Nanobody mutations against a plasmid stabilization protein from Hyphomicrobiales

The nanobody covered a patch of this Hyphomicrobiales plasmid stabilization protein formed by helices and neighboring loops, where aliphatic and aromatic side chains lay among arginines. All structures and binding changes here were computed from models of the interface, and none was measured.

Target: MRAVVFTHHARSDLRRIMRFIARRSRSKALAETFIAAALARCHRMAVRATEVGRPRPDLGPGYRSLPFGRYLIIHCYEPDRLVIVRILSAYLNADPNAIRAADDDPDDA

Starting nanobody: QVQLVESGGGLVQAGGSLRLSCAASGFTSIIIIMAWYRQAPGKEREWVAAIVMVGGTTKYADSVKGRFTISRDNAKNTVYLQMNSLKPEDTAVYYCYVLSSGDYWGQGTQVTVSA

The two are predicted to dock like this:
Amino acid sequence: MRAVVFTHHARSDLRRIMRFIARRSRSKALAETFIAAALARCHRMAVRATEVGRPRPDLGPGYRSLPFGRYLIIHCYEPDRLVIVRILSAYLNADPNAIRAADDDPDDA
Amino acid sequence: QVQLVESGGGLVQAGGSLRLSCAASGFTSIIIIMAWYRQAPGKEREWVAAIVMVGGTTKYADSVKGRFTISRDNAKNTVYLQMNSLKPEDTAVYYCYVLSSGDYWGQGTQVTVSA
Repeated sequence: MRAVVFTHHARSDLRRIMRFIARRSRSKALAETFIAAALARCHRMAVRATEVGRPRPDLGPGYRSLPFGRYLIIHCYEPDRLVIVRILSAYLNADPNAIRAADDDPDDA
Repeated sequence: QVQLVESGGGLVQAGGSLRLSCAASGFTSIIIIMAWYRQAPGKEREWVAAIVMVGGTTKYADSVKGRFTISRDNAKNTVYLQMNSLKPEDTAVYYCYVLSSGDYWGQGTQVTVSA
């Protein structure tokens, strides 16, 4: 029903997570397995009849967060797509300004 | 203090089965992945199976796919490796691995498969 779209920052977040797991475990297989699990979760979120995750008005209208292990999937539902905005450590997700600044950085000039 | 306790190793004839357990305790951060590695004498440690703790996604090395099953019991912070149709080449020390805020290894449990 909805397509899953990852923002530039969400893709960067996934690469960071992949590198962390691959370095610590010394296994690309473990890192790939985790990333595949995260992607599968995002796709399941997109096909559900209801919007999932806690509303996050502190991040702006339409934002939601959903736990995924130690990570938090920050996302927005749109009519035709589910936009994955960030995938951040749950222990570092308290600062709305850091989340918003990362989304705006490339072109604020 | 973080502890990983493996159990369930032993001596078994080819074609037999064993079930390994790894009980994790003392973790203050959410566990990302638990996995099993093995090391045969004179060889490098190799990955065998993994489970992503959120959602339970599993993956296996080709050499064990279809014979081994990794599973978890979240209430006990324990993962299991059910090893069926064991072969002499499965003989190794099996290590539990946990990725959380850091990475952690168990002391290992010996599995010996006789012809």

Residues are numbered sequentially along each chain, without an antibody numbering scheme. Mutations were always in the binder, and each mutant was compared with its parent, the best design up to that point.

Mutant 1. With Lys59Tyr and Leu99Met, the predicted interface became much weaker. In CDR2, Lys59 had rested against target Thr33, while Leu99 in CDR3 had met target Phe20, Ile21 and Arg24. The mutant could not be placed reliably, so its contacts were unknown. Flexible methionine may have filled that largely hydrophobic site less well than branched leucine.

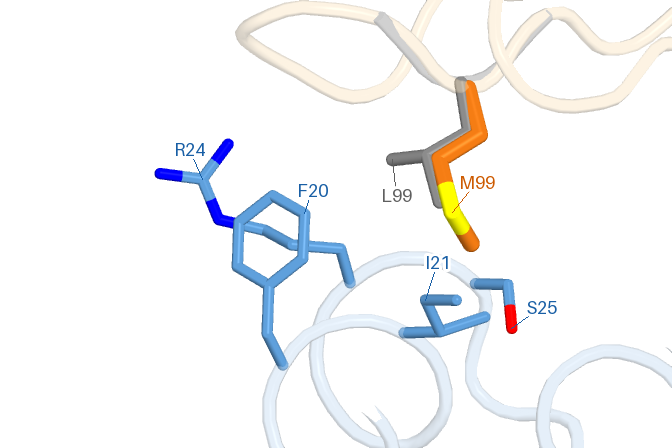
Leu99Met overlaid on the parent pose near target Phe20, Ile21 and Arg24, with the old side chain gray, the new one orange and target residues blue. Throughout, dashed lines are the polar contacts of just the one model drawn; the description keeps to bonds found in a majority of the models.

Mutant 2. Val54Asn with Asp103Asn was predicted to be strongly unfavorable. Val54 in CDR2 had lain against target Phe68 and Gly69, and Asp103 in CDR3 had formed a salt bridge with target Arg24. No dependable pose emerged. Making a nonpolar contact polar and neutralizing an ion pair could each have contributed.

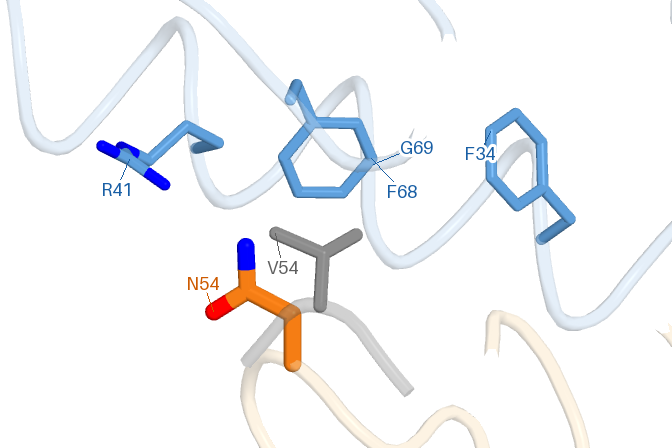
Val54Asn with target Phe34, Arg41, Phe68 and Gly69.

Mutant 3. Introducing Ile30His and Ser100Asp raised predicted binding. His30 in CDR1 kept isoleucine's contacts with target Gly69 and Arg70 and the backbone hydrogen bond to target Tyr91. It also added a hydrogen bond to that tyrosine, a plausible source of the gain. In CDR3, Ser100's backbone bond to target Arg70 gave way to Asp100 merely grazing Phe20 and Arg70. Binder Ile33 and Val52 lost contact with target Ile21 and Ala37, respectively. This mutant became the parent.

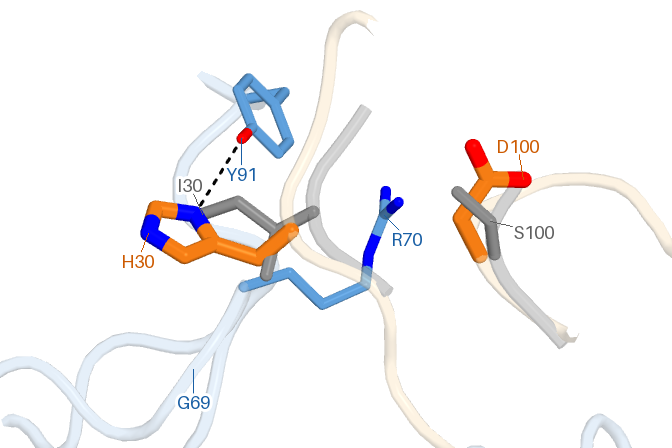
Ile30His and Ser100Asp with target Gly69, Arg70 and Tyr91.

Mutant 4. Thr28Val and Ala50Thr hurt modelled binding badly. Thr28 in CDR1 had made no lasting contact, whereas Ala50 in CDR2 had sat against target Leu30. The new pose was unresolved, but threonine may have been too large for the space alanine occupied.

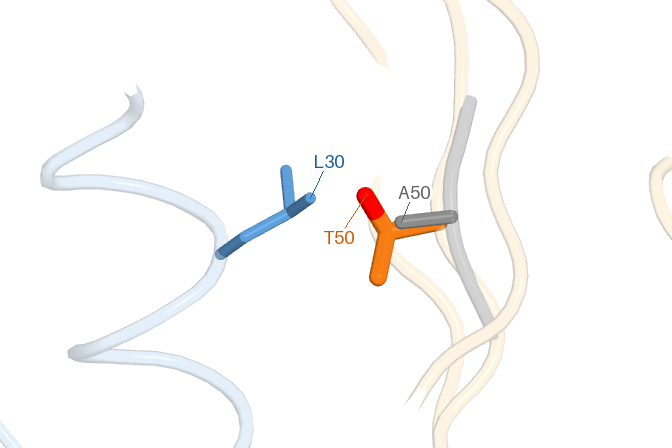
Ala50Thr overlaid on the parent pose beside target Leu30.

Mutant 5. His30Tyr and Ile32Gly gave what was expected to be a far looser binder. His30 had hydrogen-bonded to target Tyr91, and Ile32 in CDR1 had nestled against target Phe34, Arg70 and Tyr71. The model settled on no trustworthy arrangement. Glycine removed a hydrophobic side chain entirely, a likely cost, though the tyrosine may also have mattered.

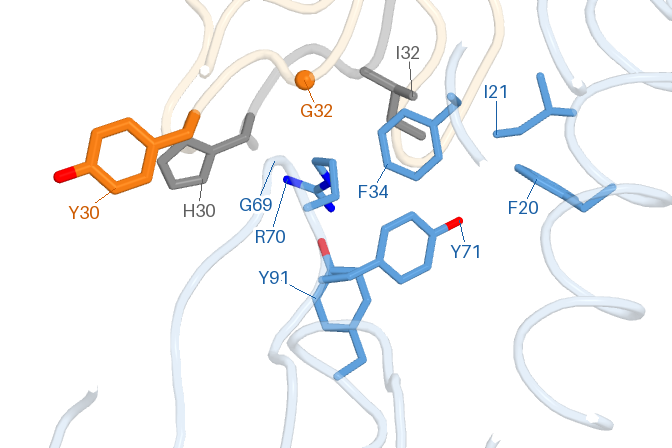
His30Tyr and Ile32Gly with target Phe34, Arg70, Tyr71 and Tyr91.

Mutant 6. Under His30Arg and Ser101Leu, the predicted interface was about as strong as before. Arg30 traded histidine's contacts for a salt bridge with target Asp108 and a hydrogen bond to the backbone of target Asp103. Leu101 in CDR3 leaned on target Arg70 and Tyr91, where serine had only skimmed the surface. Gains and losses may have cancelled, and the parent was kept.

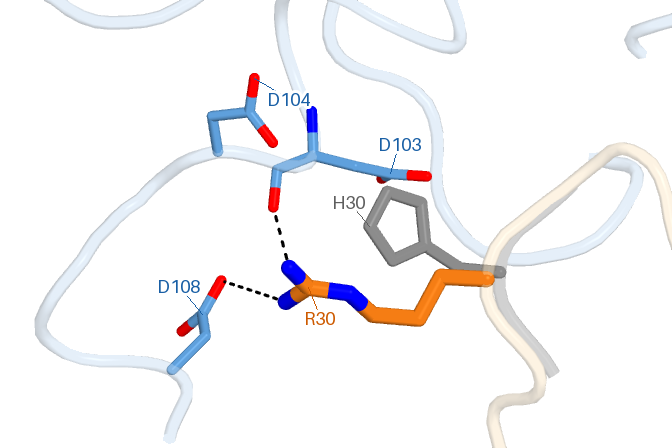
His30Arg near target Asp103, Asp104 and Asp108, with the parent overlaid on the new pose.

Mutant 7. Ser29Asn with Thr57Asn was computed to be unfavorable. Asn29 in CDR1 touched target Tyr91 as serine had. In CDR2, Asn57 pressed against target Ala37, which threonine had only brushed, and binder Val52 regained that alanine too. These contacts did not explain the decline.

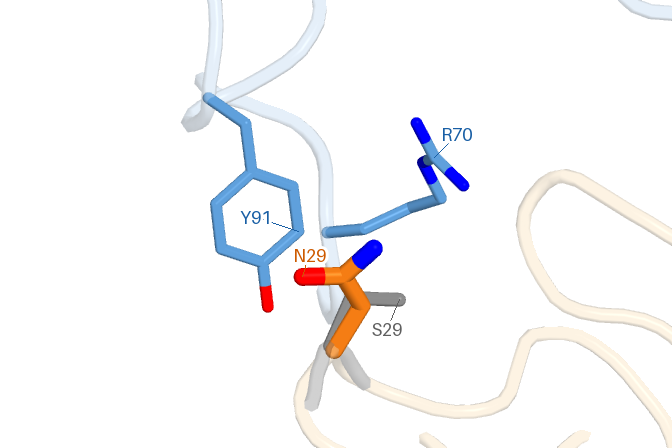
Ser29Asn with target Arg70 and Tyr91.

Mutant 8. Introducing Leu99Phe and Asp103Leu sharply lowered predicted binding. Leucine at 103 could not replace the salt bridge to target Arg24, and phenylalanine may have crowded the site that Leu99 had filled beside target Phe20 and Ile21. No reliable pose was available to check this.

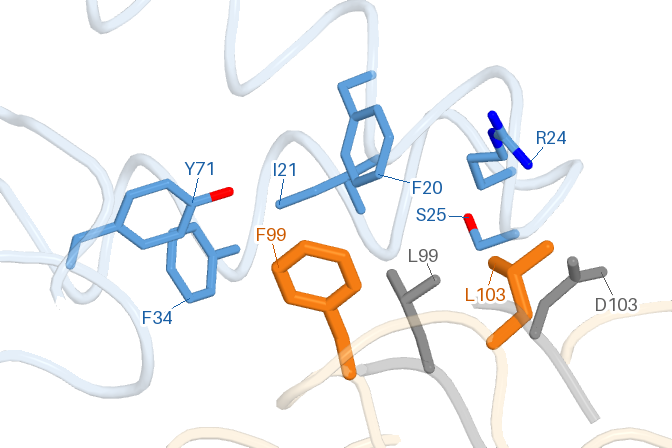
Leu99Phe and Asp103Leu with target Phe20, Ile21, Arg24 and Phe34.

Mutant 9. Tyr97Glu and Leu99Trp did heavy damage to modelled binding. Tyr97 in CDR3 had lain against target Ser25 and hydrogen-bonded to the backbone of Arg24 and Ser25. Glutamate lacked its ring and reach, while tryptophan was much bulkier than the leucine beside target Ile21. Either could explain why the complex was left uncertain.

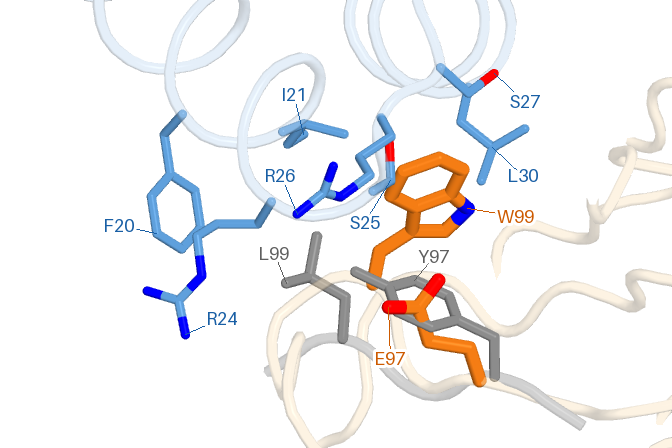
Tyr97Glu and Leu99Trp overlaid on the parent pose near target Phe20, Ile21, Arg24 and Ser25.

Mutant 10. Ile33Phe and Asp100Glu were predicted to make the binder much looser. Ile33 in CDR1 had contacted target Leu30, and Asp100 had been at the fringe of target Phe20 and Arg70. Both replacements were larger and may have fitted poorly, but no credible pose was found.

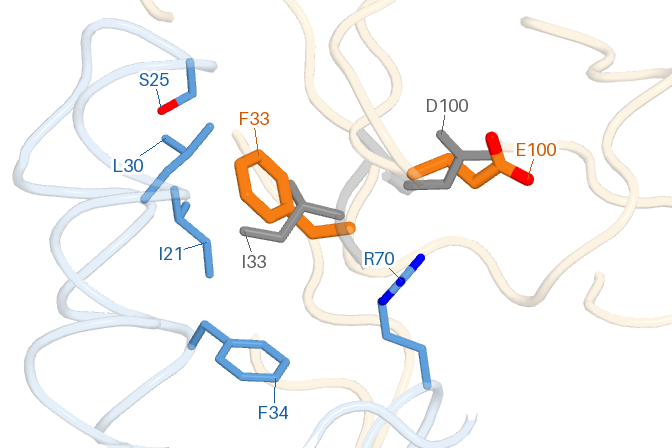
Ile33Phe and Asp100Glu overlaid on the parent pose near target Leu30, Phe34 and Arg70.

Mutant 11. With Ile33Phe and Tyr97Met, the computed interface weakened greatly. Methionine had no hydroxyl to reproduce Tyr97's bonds to the target backbone at Arg24 and Ser25, and the placement was again unreliable. The repeated loss with phenylalanine suggested a poor fit beside target Leu30, although it was never tested alone.

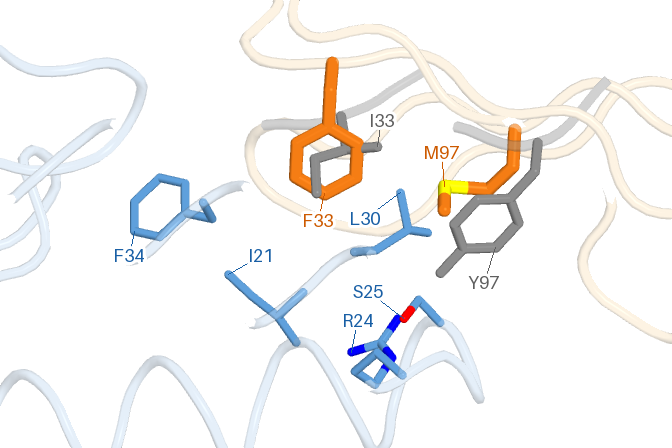
Ile33Phe and Tyr97Met with target Arg24, Ser25, Leu30 and Phe34.

Mutant 12. Ala50Trp with Asp103Glu was highly unfavorable in the prediction. Tryptophan put a large ring system where a methyl group had met target Leu30. Glutamate kept the charge that had paired with target Arg24, but lengthened the side chain. Without a firm pose, crowding at position 50 was only a plausible explanation.

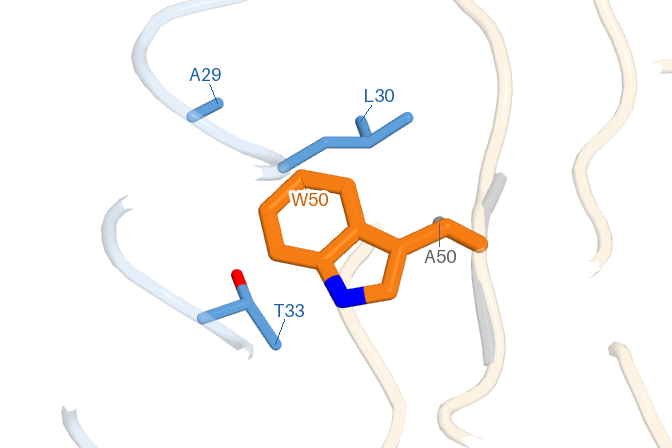
Ala50Trp overlaid on the parent pose near target Ala29, Leu30 and Thr33.

Mutant 13. Introducing Ile32Phe and Val52Pro greatly reduced expected binding. Ile32 and the CDR2 residue Val52 had both touched target Phe34, with valine also covering Thr33. The mutant's position could not be established. The larger ring may not have fitted, and proline, which lacks a backbone NH, may have distorted CDR2.

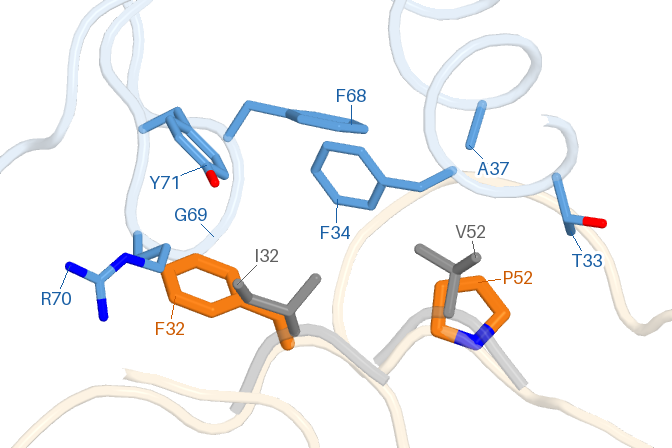
Ile32Phe and Val52Pro overlaid on the parent pose near target Thr33, Phe34, Arg70 and Tyr71.

Mutant 14. Gly55Asp and Ser101Arg helped predicted binding. Gly55 in CDR2 had held no stable contact, while Asp55 lightly touched target Ala37, Arg44 and Phe68, perhaps benefiting from the arginine's opposite charge. Arg101 replaced serine's glancing contacts with a backbone-mediated hydrogen bond to target Arg24 and lay along target Arg70, despite their like charges. Binder Val52 also recovered target Ala37. Both mutations were carried into the new parent.

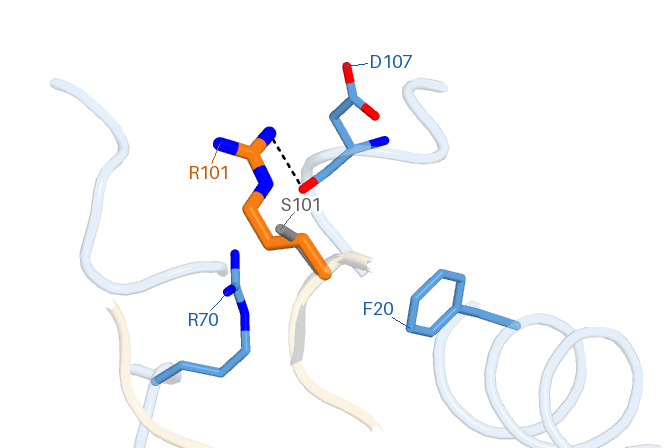
Ser101Arg with target Phe20, Arg70 and Asp107.

Mutant 15. Ile33Val and Asp100Tyr yielded a looser binder in the model. The pose shifted, with Val33 meeting target Thr33 and Phe34 instead of Leu30, and Tyr100 only skirting target Gly69 and Arg70. Binder His30 and Ile32 both lost hold of target Arg70, which may have outweighed new contacts such as that of framework Trp47 with target Ser27.

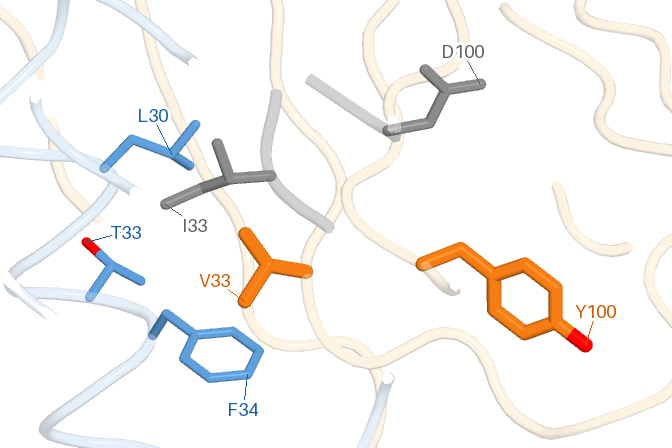
Ile33Val and Asp100Tyr with target Leu30, Thr33 and Phe34.

Mutant 16. Under His30Ser and Asp100Gly, the predicted interface became stronger. Ser30 gave up histidine's contacts and hydrogen-bonded to the backbone of target Ala109. Gly100 formed a backbone-to-backbone hydrogen bond with target Arg70, which aspartate had hardly reached, so its flexibility may have allowed a closer approach. The binder shifted: Ile32 left target Arg70 for Phe68 and Gly69, Ile33 gained target Thr33, and Ala50 parted from target Leu30. This mutant became the parent.

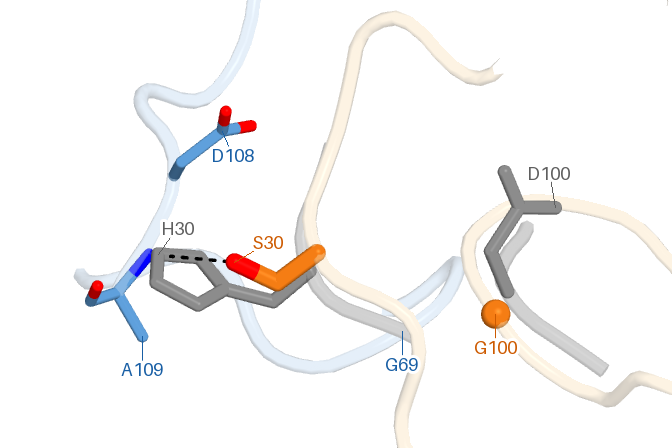
His30Ser and Asp100Gly near target Gly69, Asp108 and Ala109, with the parent overlaid on the new pose.

Mutant 17. Ile33Asn with Val54Gln was predicted to be very unfavorable. Ile33 had been seated on target Thr33 and Phe34, whereas Val54 now only grazed target Arg44. No convincing pose was obtained. Placing a polar amide against that largely nonpolar helix surface seemed the likelier cost.

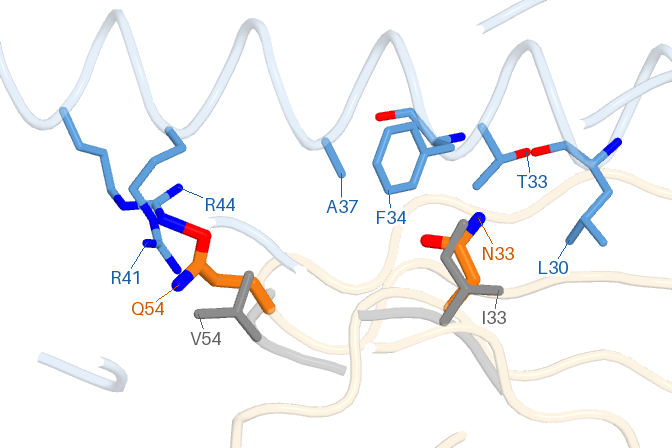
Ile33Asn and Val54Gln with target Thr33, Phe34, Arg41 and Arg44.

Mutant 18. Introducing Ile32Leu and Val54Ile lowered computed binding steeply. Leu32 kept target Phe34 but exchanged Phe68 and Gly69 for Arg70 and Tyr71, while Ile54 reached target Phe68. As the pose moved, binder Ile33 lost target Thr33, and framework Tyr37 lost its packing against target Ser25 and Ser27. Even these conservative changes apparently disturbed the fit, despite new contacts with target Leu30.

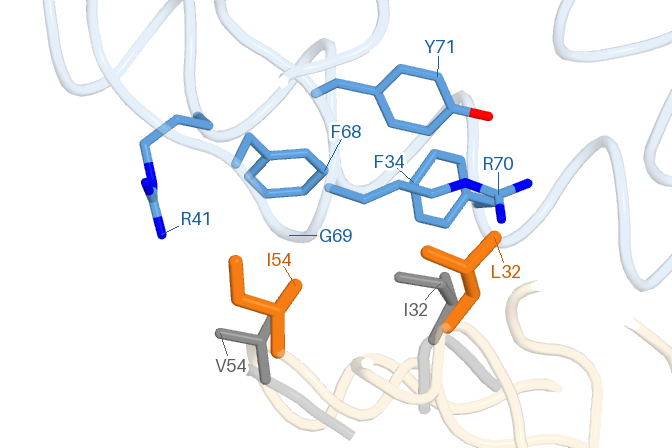
Ile32Leu and Val54Ile near target Phe34, Phe68, Arg70 and Tyr71, with the parent overlaid on the new pose.

Mutant 19. Ile32Met and Arg101Tyr severely hurt predicted binding. Met32 left target Phe68 and Gly69 and spread across Ile21, Phe34, Arg70 and Tyr71. Tyr101 kept arginine's contact with target Tyr91 and added Arg70. The binder shifted, and its Ile33 and Tyr37 lost the same packing as in mutant 18, suggesting that isoleucine's shape at position 32 helped maintain the parent's pose.

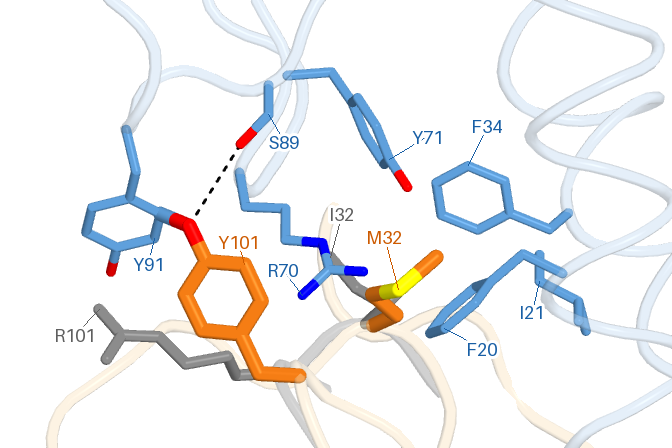
Ile32Met and Arg101Tyr near target Ile21, Phe34, Arg70 and Tyr91, with the parent overlaid on the new pose.

The best design was mutant 16, which carried Ile30Ser, Gly55Asp, Ser100Gly and Ser101Arg relative to the start. Its interface was modelled with confidence, and its predicted binding was far better than the starting nanobody's.

Final nanobody: QVQLVESGGGLVQAGGSLRLSCAASGFTSSIIIMAWYRQAPGKEREWVAAIVMVDGTTKYADSVKGRFTISRDNAKNTVYLQMNSLKPEDTAVYYCYVLGRGDYWGQGTQVTVSA

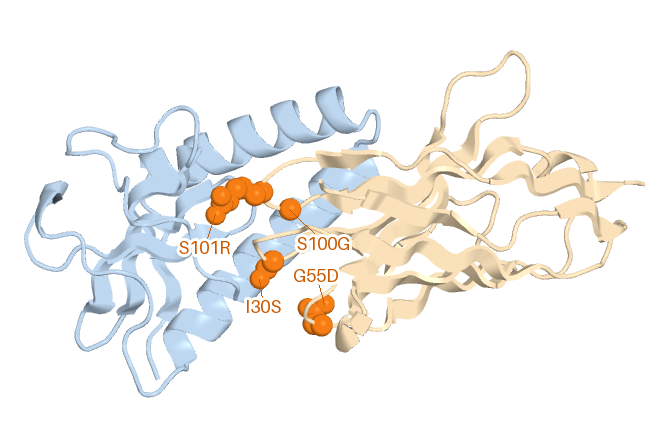
The final complex, with the target pale blue, the binder pale orange and side chains that differ from the start as orange spheres.

Because mutations came in pairs, preferences at single positions remained inferences. The predictions favored a center of branched aliphatic side chains: binder Ile32, Ile33 and Leu99 around target Phe34, with Val52 on target Ala37. Binder Tyr37, Trp47 and Tyr97 supplied aromatic cover for the target's Ser25 to Leu30 stretch, and Asp103 supplied a short acid for target Arg24.

At the edges, the predictions favored a hydrogen-bonding side chain at binder position 30, glycine at 100 for backbone contact with target Arg70, and Asp55 together with Arg101. They disfavored enlarging Ala50, placing glutamate or tyrosine at 100, and every replacement tried at 32, 33, 54, 97, 99 and 103, including conservative ones.